# Editing a minibinder against a putative transcriptional regulator

The target was a putative transcriptional regulator from Gammaproteobacteria, or possibly one domain of it: MIPKRLKEARLHAKLTQEKLGVLAGLEEATAYSRLSHYENGTHKPTFELVCEFARVLDVPECYFYIVDDQFAQDVLELFRRKKIG

The starting binder was a helical protein of 67 residues: SPEERENRAIVRAHRRPLEAIASSPQELLSLAERLLESLAQQDDKLAAMFKVYVDELRAKVKAIEAQ

Co-folded model of the target and the binder:
Amino acid sequence: MIPKRLKEARLHAKLTQEKLGVLAGLEEATAYSRLSHYENGTHKPTFELVCEFARVLDVPECYFYIVDDQFAQDVLELFRRKKIG
Amino acid sequence: SPEERENRAIVRAHRRPLEAIASSPQELLSLAERLLESLAQQDDKLAAMFKVYVDELRAKVKAIEAQ
């Protein structure tokens, strides 16, 4: 999982790290710190948790795994146009 | 195994968006090849499993182009 993809998608959705974590099923007591570590790259989420982030943020799961910035944006834009879900 | 089931789910989650957004078999192959390159930089197991799908797409495109 590429940390900047998570941060970019969260900011687009206008969610705090704590709110995203709670919506993705994390306990409120740890949601902020866990999201901070995922976005800083100090800890890696499970794929199951990545799927919950994708659901909450309305992005395809593969978005979080695309290294090339332009390709990531192309996939995201096409996904939003087709509303793959 | 749980690991194998998870890896299959990951691969499916990568290919489904591409299949939905591609407008032709040739475009689907092109997108899948770009995604394979990205996965290969991150996770050898996922890249190897996704490559099976890419190889199937290449064979399909080759068969279509032979018609």
């Amino acid at each position: 999982m590429i940390p900047k993809r998570l941060k970019e998608a969260r900011l687009h959705a206008k969610l705090t790290q704590e709110k995203l974590g709670v919506l993705a099923g994390l306990e409120e007591a740890t949601a902020y710190s866990r999201l901070s570590h995922y976005e800083n790259g100090t800890h890696k989420p499970t794929f199951e948790l990545v799927c919950e982030f994708a659901r909450v943020l309305d992005v395809p799961e593969c978005y979080f795994y695309i290294v090339d910035d332009q390709f990531a944006q192309d996939v995201l834009e096409l996904f939003r146009r087709k509303k793959i879900g | 195994s749980p690991e194998e089931r998870e890896n299959r789910a990951i691969v499916r989650a990568h290919r489904r968006p591409l299949e939905a957004i591609a407008s032709s078999p040739q475009e689907l192959l092109s997108l899948a090849e770009r995604l394979l390159e990205s996965l290969a930089q991150q996770d050898d197991k996922l890249a190897a499993m996704f490559k099976v799908y890419v190889d199937e797409l290449r064979a399909k495109v080759k068969a279509i182009e032979a018609q």

The target site was largely hydrophobic. Binder helix 1 ran from target F47, past E61, C62 and Y65, toward L78 and K82, while helix 2 covered target I66, V67 and F71. All structures and binding outcomes described here were predicted by computation, and none came from an assay.

## E6→K + I21→S

Predicted binding was weaker than for the starting binder, which remained the running best. E6 had grazed target F47, and I21 had rested against target L78 and K82. The edited binder could not be placed reliably. Losing the hydrophobic isoleucine was a plausible cause, although the charge reversal may have contributed.

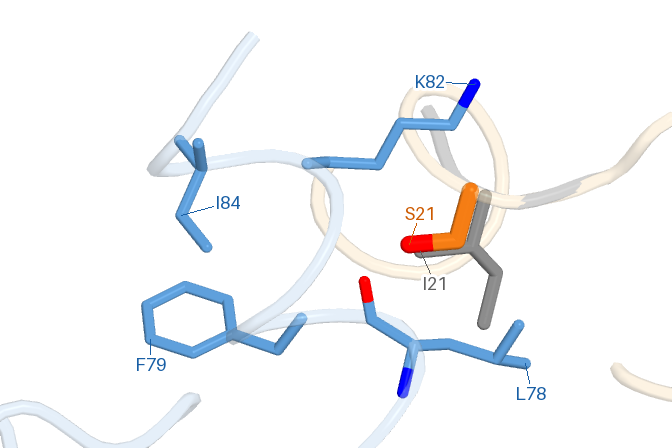
Binder I21→S near target L78, F79, K82 and I84, with the old side chain gray, the new one orange and target residues blue. Here and below, any dashes link polar atoms that lie close in one sampled model; only those that persist from model to model count as bonds in the text.

## E6→Y + Q41→R

The predicted effect was neutral, and neither edit was kept. Y6 reached target E48, whereas E6 had only brushed target F47. Arginine lay against target V67 as glutamine had, suggesting that either side chain's methylene groups could serve there.

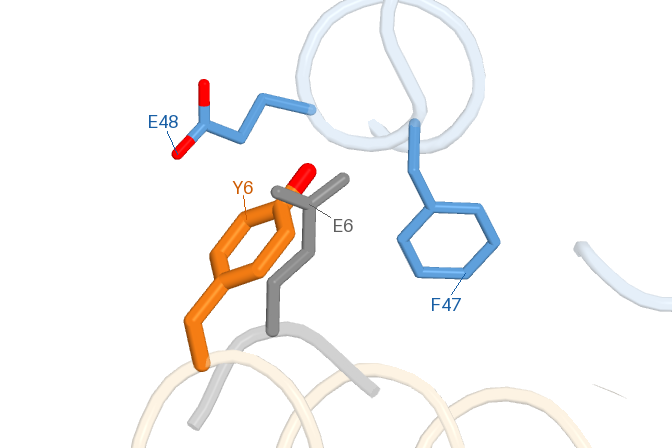
Binder E6→Y beside target F47 and E48.

## S38→Y + Q42→M

The calculation strongly disfavored this pair, and it was dropped. S38 had lightly touched target residues Y65 to D68 and F71, while Q42 had met target I2, Y65 and V67 and hydrogen-bonded to the Y65 backbone. No dependable bound structure emerged. Tyrosine may have crowded the target loop, and methionine lacked glutamine's amide, but their effects were not separated.

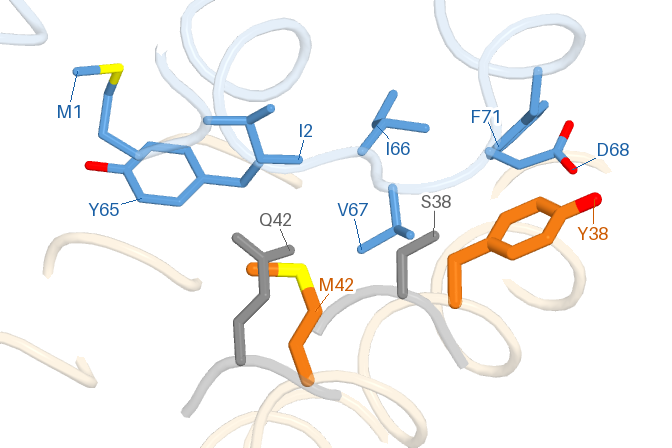
Binder S38→Y + Q42→M near target I2, Y65, V67 and F71.

## L39→F

Predicted binding was essentially unchanged, so leucine stayed. Phenylalanine turned a marginal contact with target Y65 into proper packing, while binder P17 lost its contact with target C62. Extra aromatic surface here brought no net benefit.

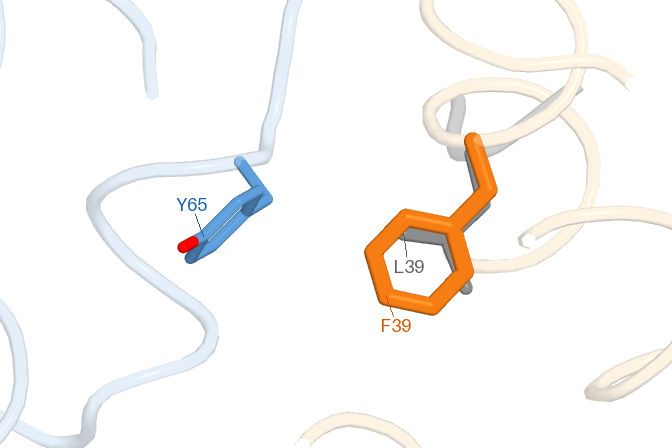
Binder L39→F beside target Y65.

## H14→F

Predicted binding was much stronger, and this design became the running best. Histidine had contacted target C62 and Y65, and phenylalanine kept both while also reaching target F47 and E61. A larger, nonpolar ring probably suited this aromatic patch better. The gain came despite lost packing of binder P17 with target C62 and of binder Q42 with target Y65.

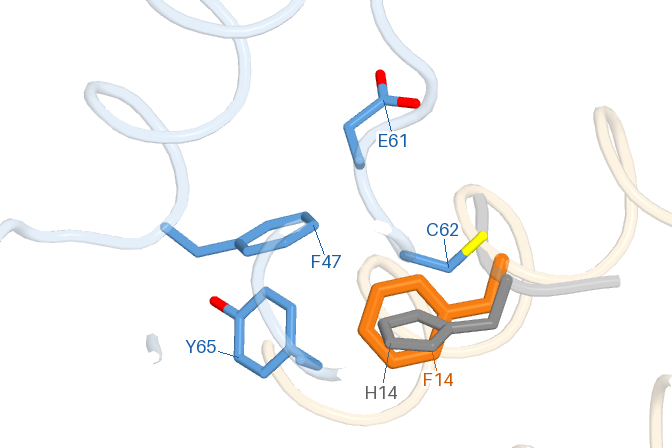
Binder H14→F among target F47, E61, C62 and Y65.

## L18→Y + Q42→F

The predicted effect was strongly negative, and both edits were discarded. Y18 pressed against target C62 and V75, where leucine had only skimmed C62. F42 still met target I2 but lost the hydrogen bond to the target Y65 backbone. Binder I21, L35 and S38 also lost contacts, so the added bulk may have unsettled both helices.

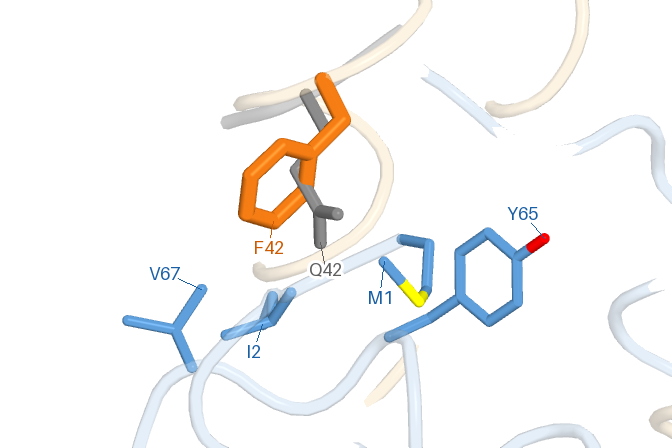
Binder Q42→F near target M1, I2, Y65 and V67.

## I10→A + I21→K

This pair was favored by the calculation and became the running best. A10 retained contact with target F47, against which binder E6 and A9 now also settled, with E6 hydrogen-bonding to its backbone. The smaller alanine may have let the helix approach more closely. K21 kept target L78 and F79, lost target K82, and formed hydrogen bonds to the target backbone at F79 and R81. Either edit could have supplied the gain.

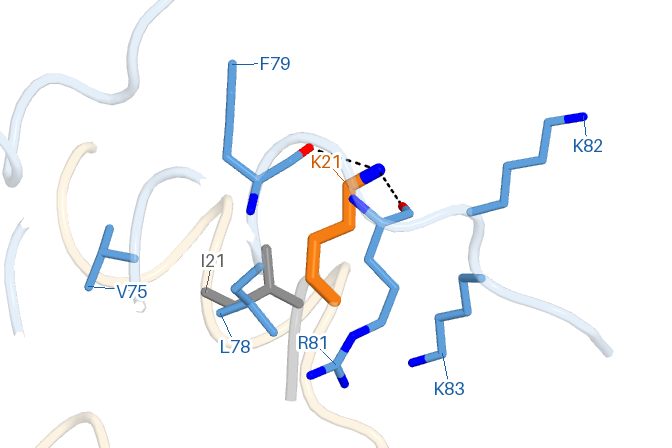
Binder I21→K near target L78, F79, R81 and K82.

## A13→I + Q42→I

The calculation showed no clear preference, and the running best stood. I13 met target F47 and E61 as alanine had. I42 added contact with target V67 but gave up the hydrogen bond to the target Y65 backbone. Binder S38 now bonded to that backbone, which perhaps compensated.

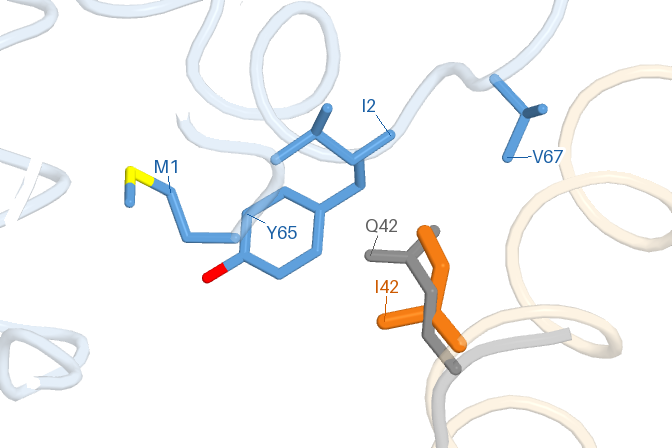
Binder Q42→I near target M1, I2, Y65 and V67.

## A10→I

Restoring isoleucine weakened predicted binding, so alanine was retained. Both residues touched target F47, but with isoleucine, binder A9 lost its contact with that residue and binder E6 lost the hydrogen bond to its backbone. This isolated edit supported a benefit from alanine in this background, perhaps because isoleucine branches close to the helix.

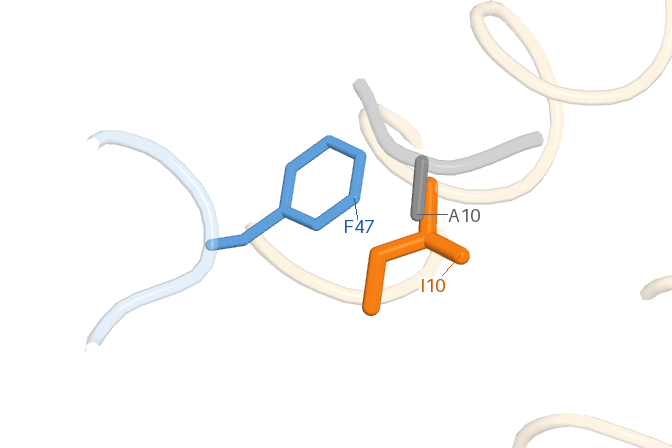
Binder A10→I beside target F47.

## A10→L + R34→N

Predicted binding was much weaker, and the pair was rejected. L10 extended beyond target F47 to Y65. N34 stayed against target F71 but lost arginine's salt bridge to target D74, and binder L35 parted from that same ring. Altered packing, the missing charge or both could have been responsible.

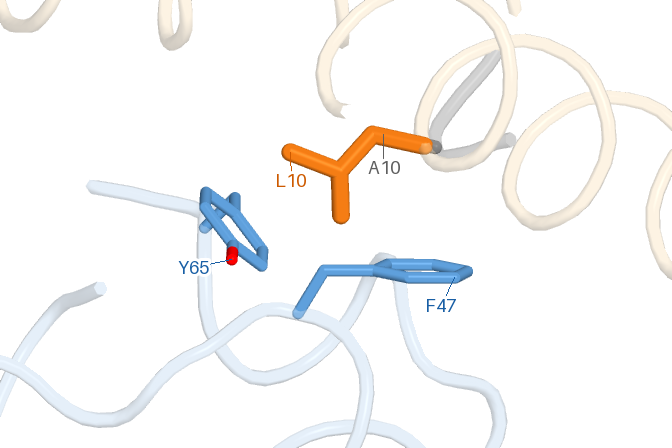
Binder A10→L beside target F47 and Y65.

## A10→M + Q41→L

These edits left predicted binding about the same and were not adopted. M10 reached target Y65 as well as F47, while binder L39 lost touch with that tyrosine. L41 preserved the contact with target V67. Size alone therefore seemed not to govern position 10, where flexible methionine could apparently be accommodated.

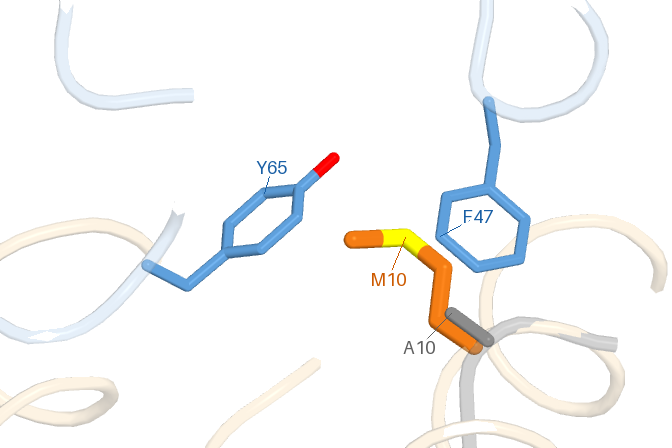
Binder A10→M beside target F47 and Y65.

## P17→N + K21→I

The predicted effect was positive, giving a new running best. Proline had lain against target P60 and F79. Asparagine contacted target P60 and C62 and hydrogen-bonded to the target's E61 side chain and E61 and C62 backbone, plausibly satisfying polar groups that proline could not. I21 traded lysine's hydrogen bonds for broader packing across target V75, L78, F79 and K82. Neither edit was tested alone.

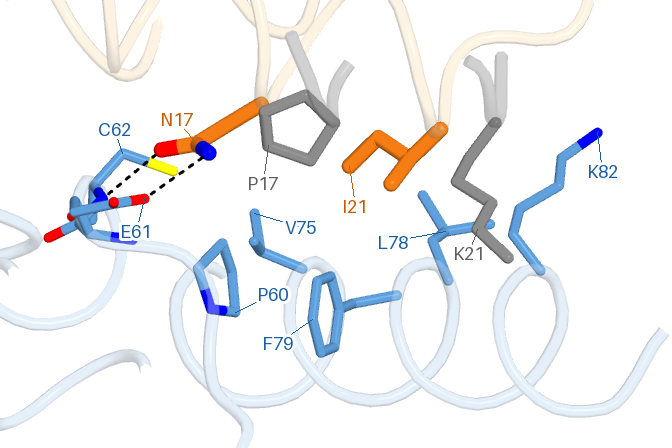
Binder P17→N + K21→I near target P60, E61, C62, L78 and F79.

## A13→K

Predicted binding held level, and alanine stayed. Lysine kept the contacts with target F47 and E61, reached target C51 and formed a salt bridge with the glutamate. Binder Q42 meanwhile lost its hydrogen bond to the target M1 backbone. That loss, or the cost of desolvating charges, may have offset the new pairing.

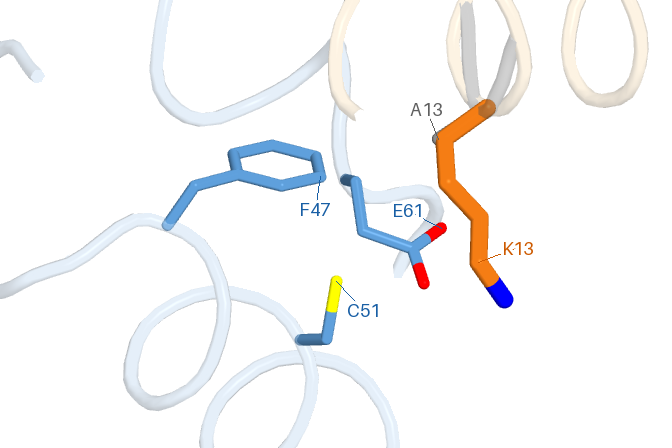
Binder A13→K among target F47, C51 and E61.

## I21→V + R34→V

Neither favored nor disfavored by the calculation, this pair was set aside. V21 held target L78 and F79 but no longer reached V75 or K82. V34 kept target F71 without the salt bridge to target D74, suggesting that the bridge was dispensable here.

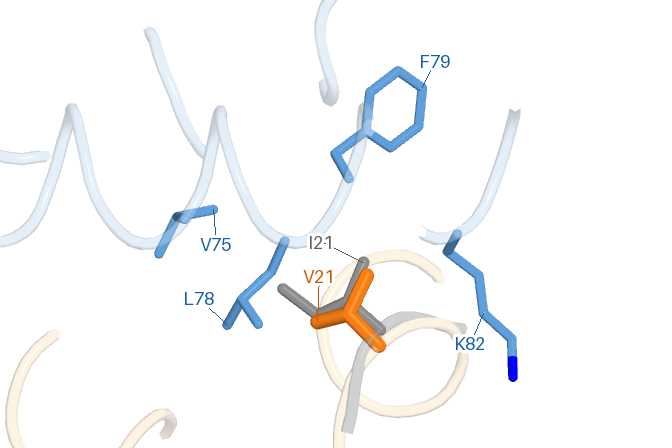
Binder I21→V near target V75, L78, F79 and K82.

## E6→S

The predicted effect was negligible, and glutamate remained. E6 had contacted target T46 and F47 and hydrogen-bonded to the latter's backbone, whereas serine merely grazed that phenylalanine. Those interactions apparently contributed little overall.

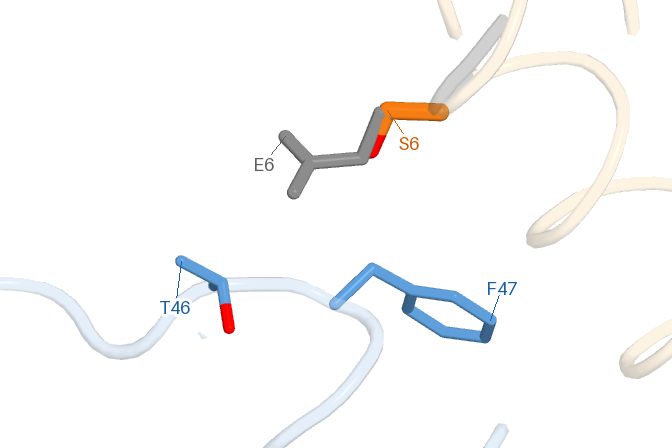
Binder E6→S beside target T46 and F47.

## A10→I + L39→I

Predicted binding was comparable to that of the running best, which was retained. I10 still touched target F47, but I39 lost leucine's contact with target Y65, and binder F14 lost target F47 and E61. The contacts did not explain why isoleucine at position 10 was tolerated this time.

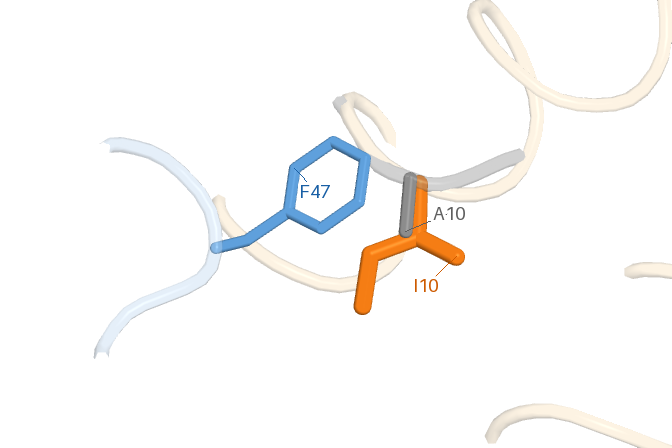
Binder A10→I beside target F47.

## F14→H + D55→E

The calculation registered little difference, and neither edit was carried forward. Histidine kept target C62 and Y65 but lost F47 and E61. Position 55, on binder helix 3, made no lasting target contact with either side chain. Phenylalanine's earlier advantage may have depended on the background, which had since acquired A10 and N17.

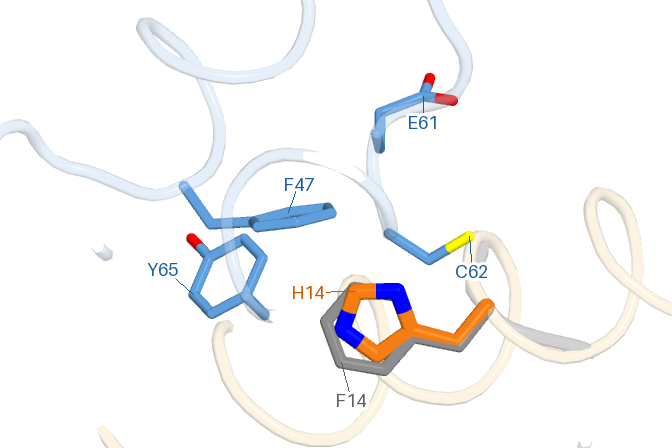
Binder F14→H among target F47, E61, C62 and Y65.

## A9→V + L31→D

No clear change in predicted binding followed, so the pair was left out. V9 met target F47 as alanine had, while D31 kept target F71 but lost L78. Binder R34 switched its salt bridge from target D74 to D68, suggesting an adaptable part of the interface.

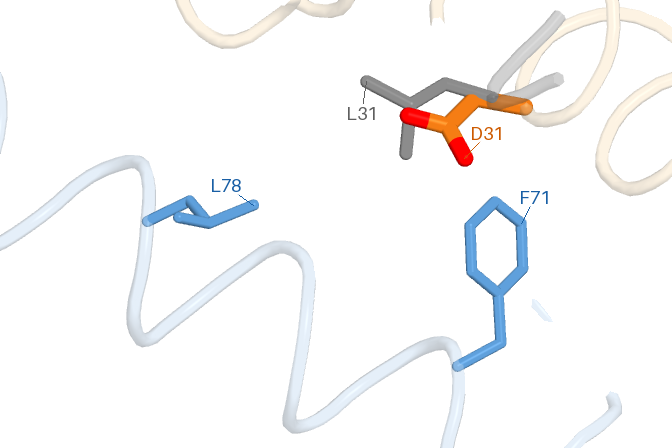
Binder L31→D beside target F71 and L78.

## E6→R

The predicted effect of this charge reversal was neutral, and it was not kept. Arginine only brushed target F47, giving up glutamate's backbone hydrogen bond and its contact with target T46. Charge at position 6 appeared to matter little.

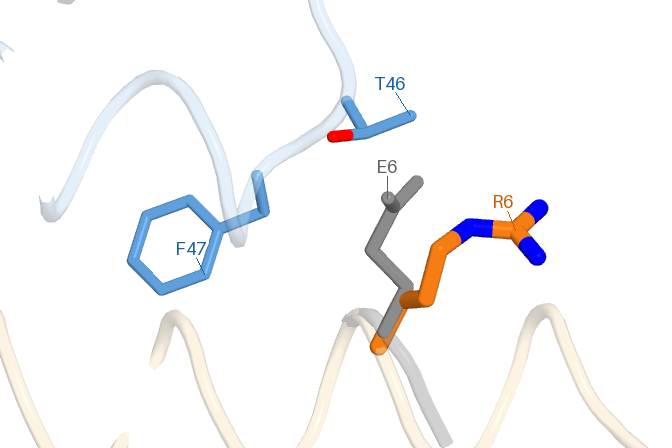
Binder E6→R beside target T46 and F47.

## The final design and what the target favored

The best design overall carried I10→A + H14→F + P17→N: SPEERENRAAVRAFRRNLEAIASSPQELLSLAERLLESLAQQDDKLAAMFKVYVDELRAKVKAIEAQ

Its predicted binding was much stronger than that of the starting binder, and its interface was modelled with confidence.

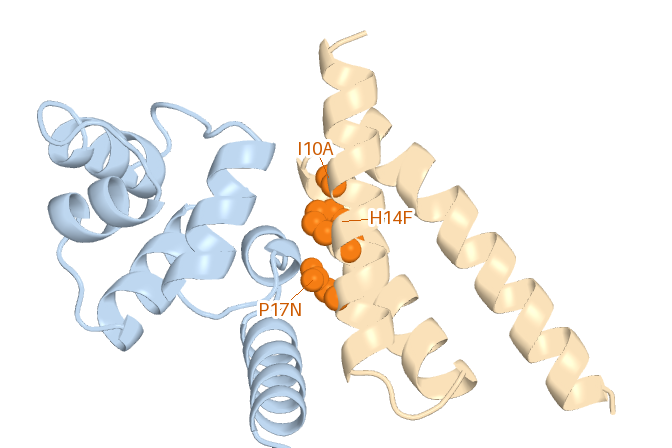
The final complex, with the target pale blue, the binder pale orange and the side chains that differ from the start as orange spheres.

On binder helix 1, the predictions favored alanine at position 10 against target F47 and phenylalanine at 14 against target F47 and Y65, although both preferences faded in later paired edits. They also favored the combination of asparagine at 17, hydrogen-bonding to target E61 and C62, with an aliphatic side chain at 21 covering target L78 and F79.

On helix 2, the predictions favored keeping small S38 and polar Q42 beside the target backbone at Y65 to V67. Pairs of edits that introduced aromatic bulk at binder positions 18, 38 or 42 were strongly disfavored, as was A10→L + R34→N, and the pair with serine at 21 also weakened predicted binding. Binder positions 6, 13, 39 and 41 tolerated change, but added contacts there brought no predicted gain.